Side-chain swaps in an antibody Fv against a bacterial DUF2949 domain-containing protein

Target, the DUF2949 domain-containing protein: MNNYVSREMIIYLFNVLGLDESTIELGIKLSLKNNTPLPILLWSYGMLTIEELDKLYSFLFQKMD

Starting Fv: VH: QVQLVQSGAEVKKPGSSVKVSCKASGYTSTDYLINWVRQAPGQGLEWMGEINLENGNTYYNEKFKAKATITADKSTSTAYMELSSLRSEDTAVYYCARQKLNYISGLDYWGQGTTVTVSS VL: DIQMTQSPSSLSASVGDRVTITCRASQDISKALNWYQQKPGKAPKLLIYYASRLASGVPSRFSGSGSGTDFTFTISSLQPEDIATYFCQQDFSDHLTFGGGTKVEIK

Co-folded model of the target and the binder:
């Protein structure tokens, strides 16, 4: 796993925010190609709202310990 | 037809090294990772690390970071794992398995396994 | 690391019986739980992913359920070819871990 994509991030996108598998797969490929964090990339393409982005990062920050 | 074909069984002495190969075919490698998993005799499964065949990026189980070196040859769609400074406790079957780059779909295809036996 | 505790360690049942195996995670892993079948001398085979999704080509007698920490794997009607060891595995963390396995035998 790299700094741009993590399993916890993907699970939150899929299970909590309801993004489908194909959107997540495309996002991961673009994130790795463009060296851009997946949440930022999805938000920039309109696939996440700013509110959803904030929720995701709040979740990830809380899980750091 | 998806296939992961691994190199043959190895018998090694303590202190030596071994390099196991895993050749992937029948699918688009850009969509998947290769994982390495070991199974010691009579034991469960233990994850060792992953590699992306397209860019060579790796991520290791910290337990194995000093023991294992995972590499790839993109041109042959082959992953490798080299085990160094072999000890008797490294005796195991070593599997490669692919995982879709969505991390949701599990380890959906596995190689046949490579038995490494370390004895004096 | 996330510990996966699987029970029972072994069981014996008759052809046609309903078989249930459980897996418990040491922390909440959402639905990031897979089930594998391993026959003697063979590599594991994926049966169930994301707690309840049937892998391609897997018979419908196999199913999974659960979320959070408690997960269940079920064979609705045990067949002779289902003799194997079954493993759960979590995909929630970057450090994948497996359950200890459940050996299923036919009486």
């Amino acid at each position: 796993m790299n700094n741009y994509v993590s399993r916890e991030m993907i699970i939150y996108l899929f299970n909590v925010l309801g993004l489908d598998e194909s959107t997540i797969e495309l996002g991961i490929k673009l994130s790795l190609k463009n060296n851009t964090p997946l949440p930022i990339l999805l938000w920039s393409y309109g696939m996440l709202t700013i509110e959803e982005l904030d929720k995701l990062y709040s979740f990830l920050f809380q899980k750091m310990d | 037809q998806v296939q992961l074909v691994q190199s043959g069984a190895e018998v090694k002495k303590p202190g030596s090294s071994v390099k196991v190969s895993c050749k992937a075919s029948g699918y688009t490698s850009t969509d998947y990772l290769i994982n390495w998993v070991r199974q010691a005799p009579g034991q469960g499964l233990e994850w060792m690390g992953e590699i992306n065949l397209e860019n060579g990026n790796t991520y290791y189980n910290e337990k194995f970071k000093a023991k294992a070196t995972i590499t790839a040859d993109k041109s042959t769609s082959t992953a490798y794992m080299e085990l160094s400074s072999l000890r008797s406790e490294d005796t195991a079957v070593y599997y490669c398995a692919r995982q879709k780059l969505n991390y949701i779909s599990g380890l959906d295809y596995w190689g046949q396994g490579t038995t490494v036996t370390v004895s004096s | 690391d996330i510990q996966m505790t699987q029970s029972p360690s072994s069981l014996s049942a008759s052809v046609g019986d309903r078989v249930t195996i459980t897996c418990r995670a040491s922390q909440d892993i959402s639905k990031a739980l897979n089930w594998y079948q391993q026959k003697p001398g063979k590599a594991p085979k994926l049966l169930i992913y994301y707690a309840s999704r049937l892998a391609s080509g897997v018979p419908s007698r196999f199913s999974g359920s659960g979320s959070g920490t408690d997960f269940t794997f079920t064979i609705s009607s045990l067949q002779p070819e289902d003799i194997a060891t079954y493993f759960c595995q979590q995909d929630f963390s970057d450090h994948l871990t497996f359950g200890g396995g459940t050996k299923v035998e036919i009486k």

The site was largely helical, with a hydrophobic patch (I10, I11, F14) flanked by charges. Heavy-chain and light-chain residues belong to the binder, numbered sequentially along each chain; all others are the target's. Heavy-chain E50 and light-chain D91 and D94 initially formed salt bridges with R7, heavy-chain D31 with K29, and light-chain R53 with E21. Nothing was measured: all structures and effects on binding were computed.

Trial 1 made the swap heavy-chain Y103M, replacing a ring that lay against M1, R7 and I10. Modeling suggested that the binder lost affinity, and the starting Fv remained the working design. No reliable pose emerged; a long, flexible side chain may suit this position poorly.

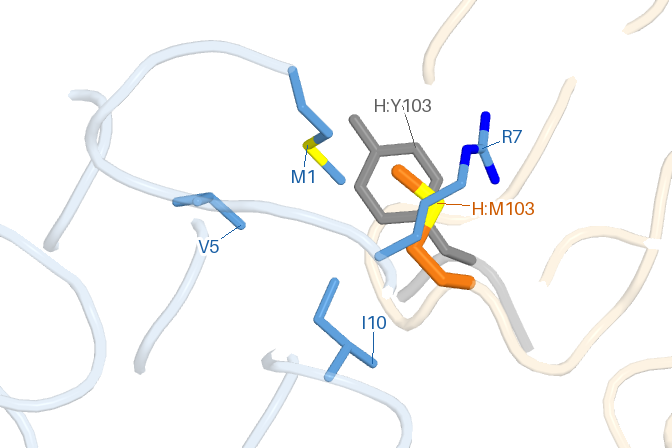
Heavy-chain Y103M near M1, R7 and I10, with the old side chain gray, the new one orange and target residues blue. The close-ups each come from a single predicted structure, whose polar contacts are dashed; the text goes by what most predictions agree on, which may be fewer bonds.

Trial 2 combined heavy-chain N102Y with light-chain S93T. N102 had rested against E25, while S93 only grazed R7. The pair was predicted to compromise affinity and was dropped. The binding mode became uncertain, leaving the cause unresolved.

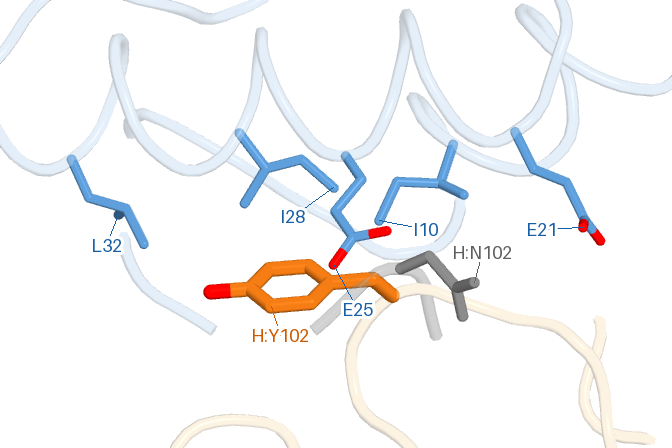
Heavy-chain N102Y near E21, E25 and I28.

Trial 3 paired heavy-chain E54Y with light-chain S30V. E54 had no stable contact, and S30 brushed I11 and N15. Together the swaps appeared to favor binding in the model, and both entered the working design. Y54 now met L32 and V30 settled against I11 and N15, while light-chain D94 and L96 gained contacts with R7. Added hydrophobic burial probably helped, though neither swap was isolated.

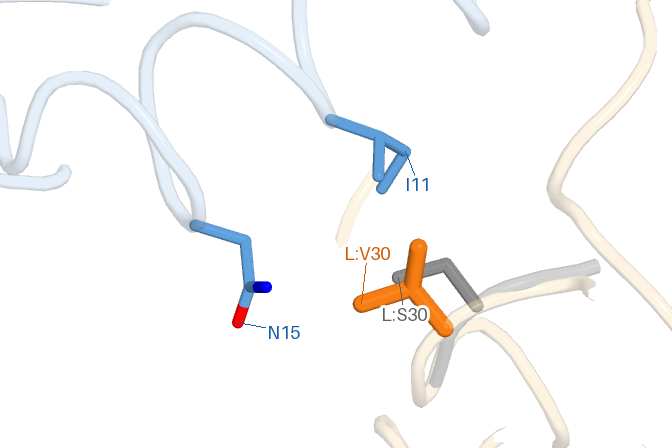
Light-chain S30V beside I11 and N15.

Trial 4 introduced heavy-chain E50Q/Q99D, altering a salt bridge and a hydrogen bond to R7. The resulting binder was predicted to bind much more weakly and was set aside. It could not be placed reliably; an acid at 99 apparently could not replace the arrangement around the arginine.

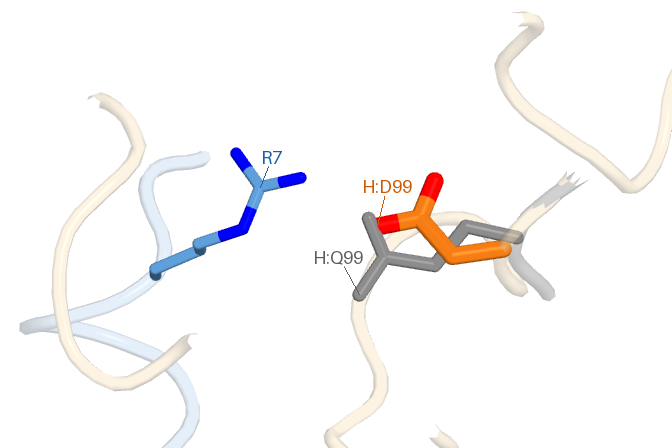
Heavy-chain Q99D near R7, overlaid on the earlier design's pose.

Trial 5 made heavy-chain L33S/I104V. L33 had skimmed R7, and I104 had contacted I10 and F14. Modeling suggested that the binder retained its affinity, so the working design stood. S33 made no lasting contact, and V104 lay against F14 and E21. Heavy-chain K100 and N102 lost E25, perhaps offset by heavy-chain Y54 reaching K29 and Y59 reaching M1.

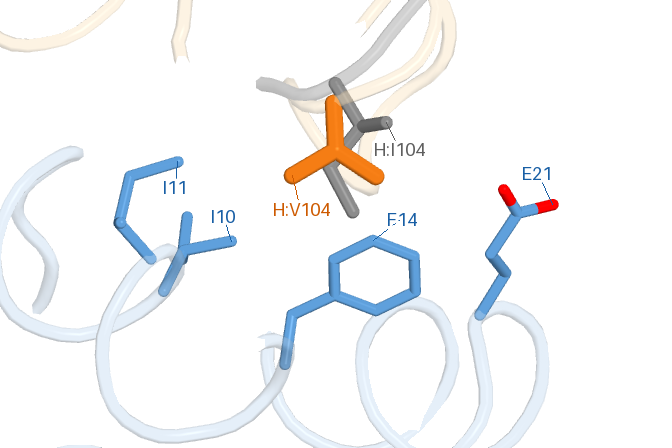
Heavy-chain I104V among I10, I11, F14 and E21.

Trial 6 joined heavy-chain I104T with light-chain D94W. I104 had covered I10 and F14; D94 had touched S6 and bound both the charge and backbone of R7. The pair severely compromised predicted affinity and was discarded. No dependable pose remained. Either a hydroxyl on the hydrophobic patch or the lost salt bridge could have been responsible.

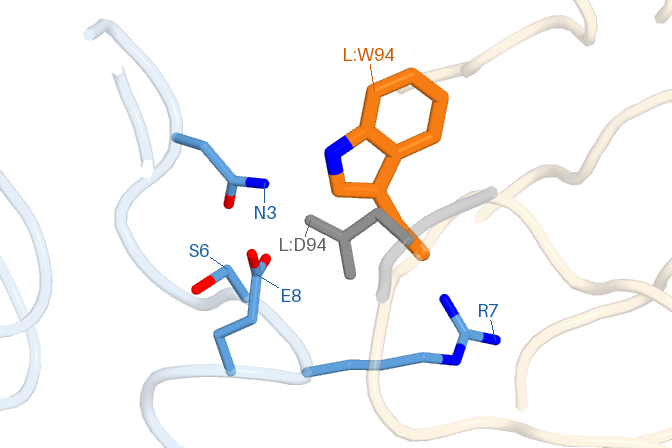
Light-chain D94W near S6, R7 and E8, overlaid on the earlier design's pose.

Trial 7 tested heavy-chain Y54T/Q99W, replacing the ring on L32 and a hydrogen bond to R7. Jointly these appeared to disfavor modeled binding strongly, and neither was kept. The pose was uncertain, but threonine may have fallen short of L32, or tryptophan crowded R7.

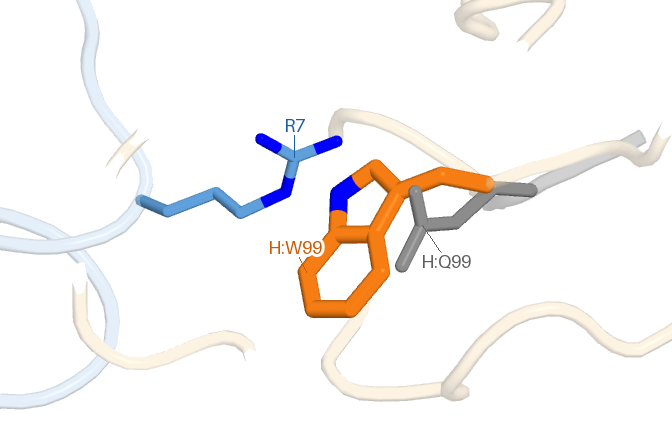
Heavy-chain Q99W beside R7.

Trial 8 combined heavy-chain Y103G with light-chain F92Y. Y103 had spanned V5, S6, R7 and I10; F92 had contacted E8 and I11, with a backbone hydrogen bond to E8. Following these swaps, the binder was predicted to bind more strongly, and it became the working design. Y92 preserved those interactions, whereas G103 only brushed I10 and I11. Heavy-chain I104 shifted from I10 toward E21, and light-chain D91 lost its salt bridge to R7. The contacts did not explain the gain, although glycine may have let the loop settle differently.

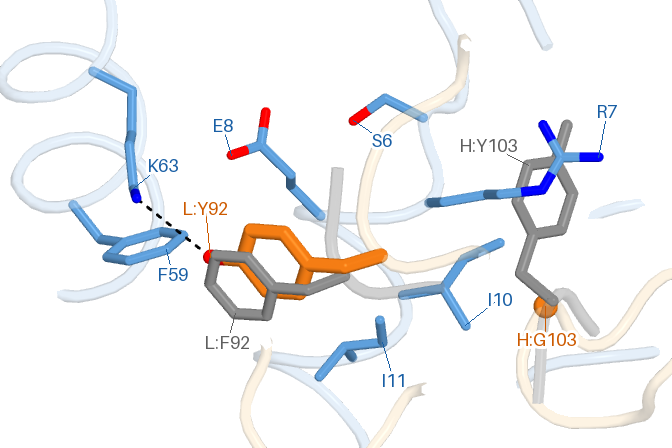
Light-chain F92Y and heavy-chain Y103G with R7, E8, I10 and I11.

Trial 9 made heavy-chain Y54N/G103Q. Y54 by then only grazed K33, and G103 lightly touched I10 and I11. Modeling suggested a large loss of affinity, and the pair was rejected. No credible pose was found. Glutamine, like methionine earlier, may have fitted 103 poorly, though Y54N could also have contributed.

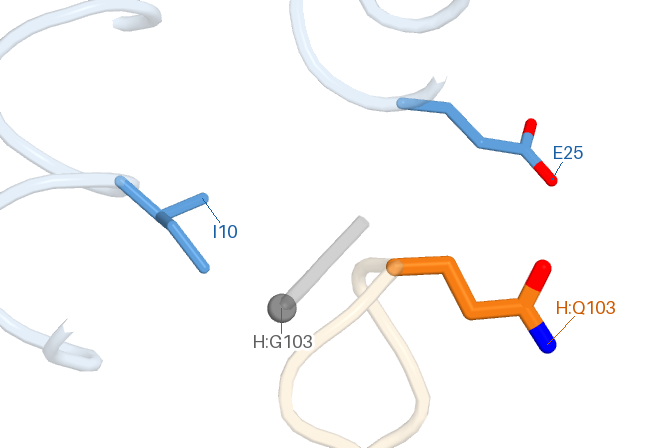
Heavy-chain G103Q near I10 and E25.

Trial 10 paired heavy-chain Q99Y with light-chain Y92K. Q99 had hydrogen-bonded to R7, and Y92 had engaged E8 and I11. The combination compromised predicted affinity and was not retained. Y99 still bonded to R7 and also lay against it. K92 kept I11 but lost E8 and approached K63, so charge repulsion was a plausible cost.

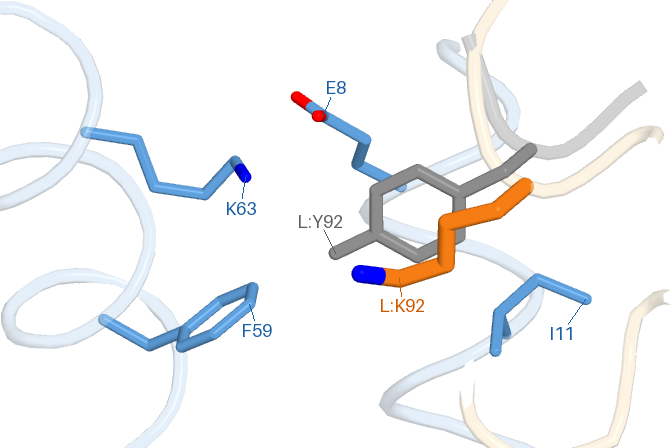
Light-chain Y92K among E8, I11, F59 and K63.

Trial 11 introduced heavy-chain Y54K/Q99N, changing a marginal contact with K33 and the hydrogen bond to R7. Together they appeared to disfavor binding sharply in the model and were dropped. The placement was unreliable; lysine near K33 may have been repelled, or the shorter amide may have missed R7.

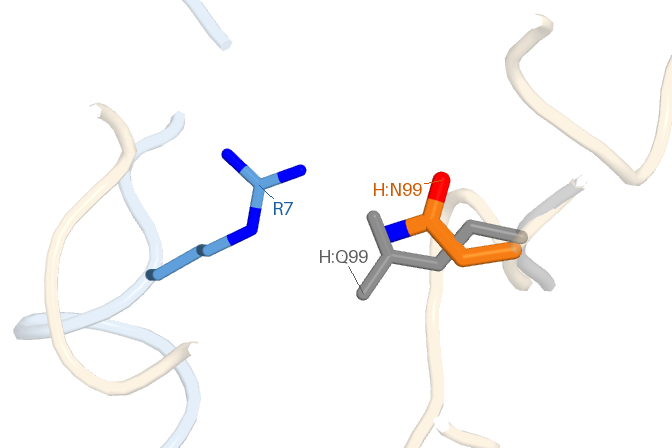
Heavy-chain Q99N near R7, overlaid on the earlier design's pose.

Trial 12 made heavy-chain D31T alone, at the salt bridge to K29. The binder was then predicted to bind far more weakly, so D31 stayed. T31 still touched K29 but offered no countercharge, and light-chain Y92 lost E8. New hydrogen bonds elsewhere, to E21 and N15, apparently could not compensate for the missing ion pair.

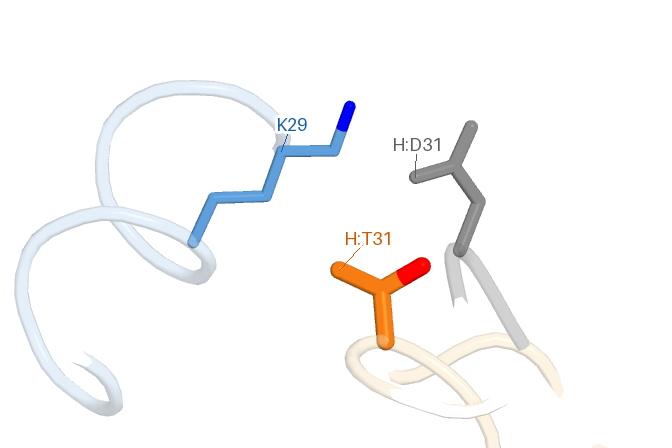
Heavy-chain D31T beside K29.

Trial 13 tested light-chain V30S/R53I. V30 had contacted I11 and N15, and R53 had formed a salt bridge with E21. Modeling suggested that the binder lost much of its affinity, and the working design was unchanged. No trustworthy pose emerged; giving up hydrophobic cover and a charge pair together was probably too costly.

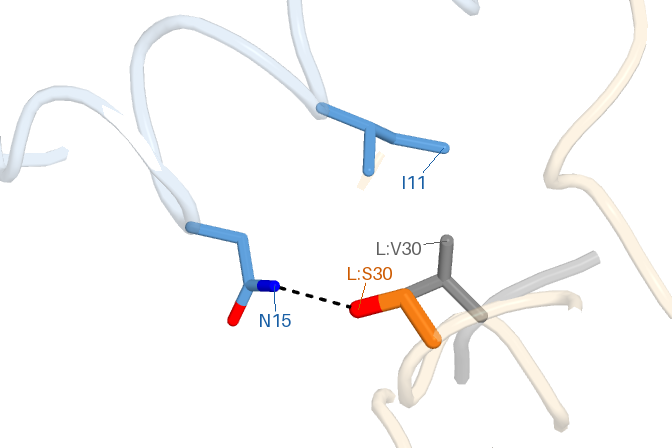
Light-chain V30S near I11 and N15.

Trial 14 made light-chain V30L/D91F. V30 had rested on I11 and N15, while D91 only skimmed R7 and I11. The swaps greatly compromised predicted affinity and were discarded. L30 kept the valine's partners and F91 pressed against I11, but light-chain Y92 lost its backbone bond to E8 and D94 left S6. The extra bulk may have displaced that loop.

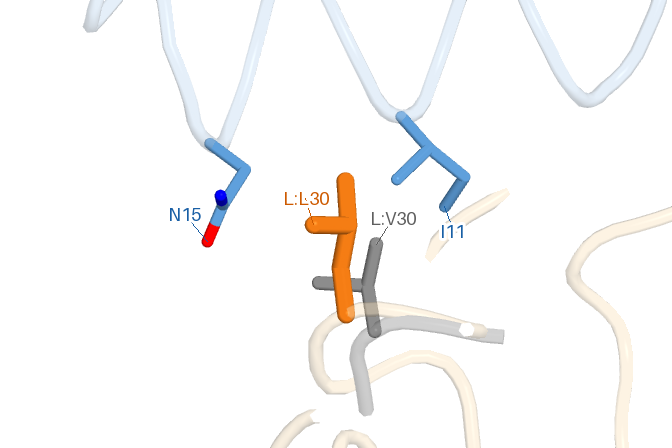
Light-chain V30L beside I11 and N15.

Trial 15 combined heavy-chain D31N, at the K29 salt bridge, with light-chain A32S, where alanine had brushed I11. The pair appeared to disfavor modeled binding heavily and was not adopted. The pose was uncertain. As with D31T, the charge facing K29 was gone, though a hydroxyl beside I11 may also have hurt.

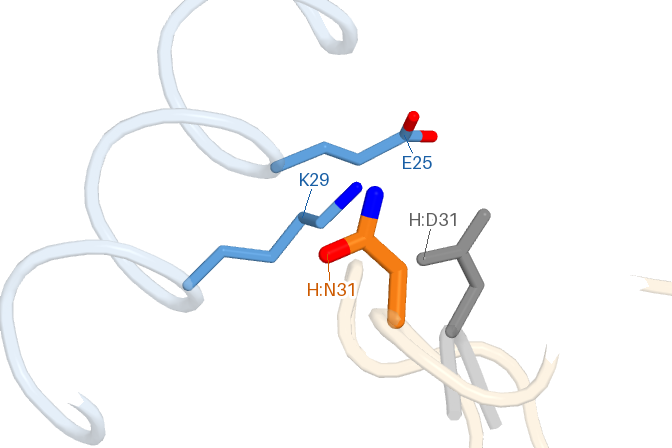
Heavy-chain D31N near E25 and K29, overlaid on the earlier design's pose.

Trial 16 made light-chain D91A alone, where aspartate had only grazed R7 and I11. Following this swap, the binder was predicted to bind much more strongly, and it became the working design. A91 touched the same residues just as lightly. However, heavy-chain L101 and N102 gained backbone hydrogen bonds to E25 and I104 regained I10, while heavy-chain K100 lost its bridge to E25 and light-chain Y92 its backbone bond to E8. Removing a poorly paired charge beside I11, without adding bulk, probably let the loops seat better.

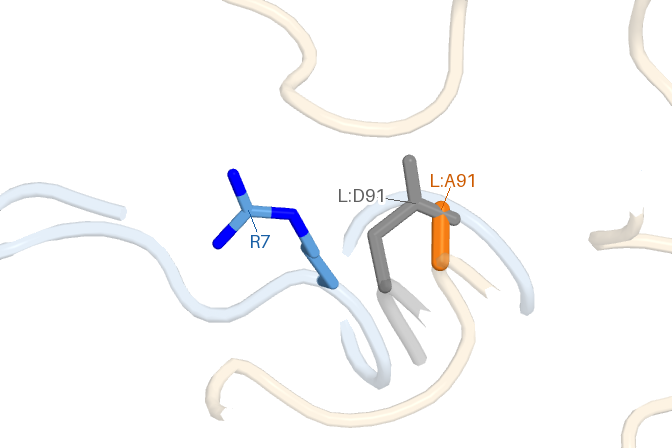
Light-chain D91A near R7.

The best design carried heavy-chain E54Y/Y103G and light-chain S30V/D91A/F92Y. Its modeled interface was confident, and its predicted binding far exceeded that of the starting Fv.

Final Fv: VH: QVQLVQSGAEVKKPGSSVKVSCKASGYTSTDYLINWVRQAPGQGLEWMGEINLYNGNTYYNEKFKAKATITADKSTSTAYMELSSLRSEDTAVYYCARQKLNGISGLDYWGQGTTVTVSS VL: DIQMTQSPSSLSASVGDRVTITCRASQDIVKALNWYQQKPGKAPKLLIYYASRLASGVPSRFSGSGSGTDFTFTISSLQPEDIATYFCQQAYSDHLTFGGGTKVEIK

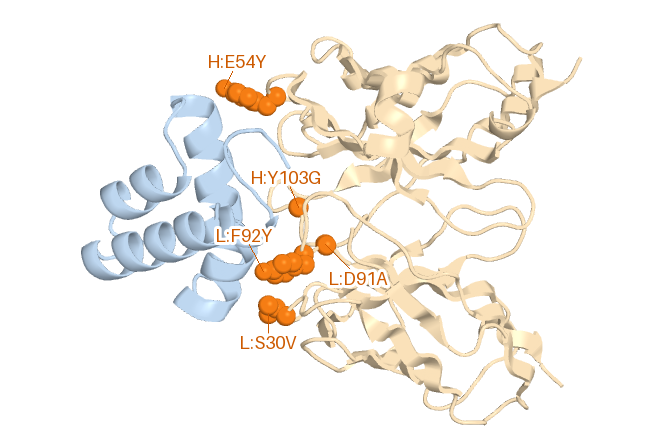
The final complex, with the target pale blue, the binder pale orange and side chains changed from the start as orange spheres.

Overall, the predictions favored a hydrophobic center ringed by matched charges. The I10, I11 and F14 patch took aliphatic side chains at heavy-chain 104 and light-chain 30 and 32, and rings at light-chain 50 and 92. Heavy-chain L101 covered I28 and L32, with Y54 on L32 and K33. R7 was held by heavy-chain E50 and Q99 and light-chain D94, E21 by heavy-chain K100 and light-chain R53, and E25 by hydrogen bonds from heavy-chain L101 and N102. The clearest evidence, from single swaps, favored an acid at heavy-chain 31 facing K29 and alanine over aspartate at light-chain 91. Mostly from paired swaps, and so less firmly, the predictions argued against long, flexible side chains at heavy-chain 103, replacing heavy-chain Q99, extra bulk or hydroxyls on the hydrophobic patch, and lysines near K33 or K63.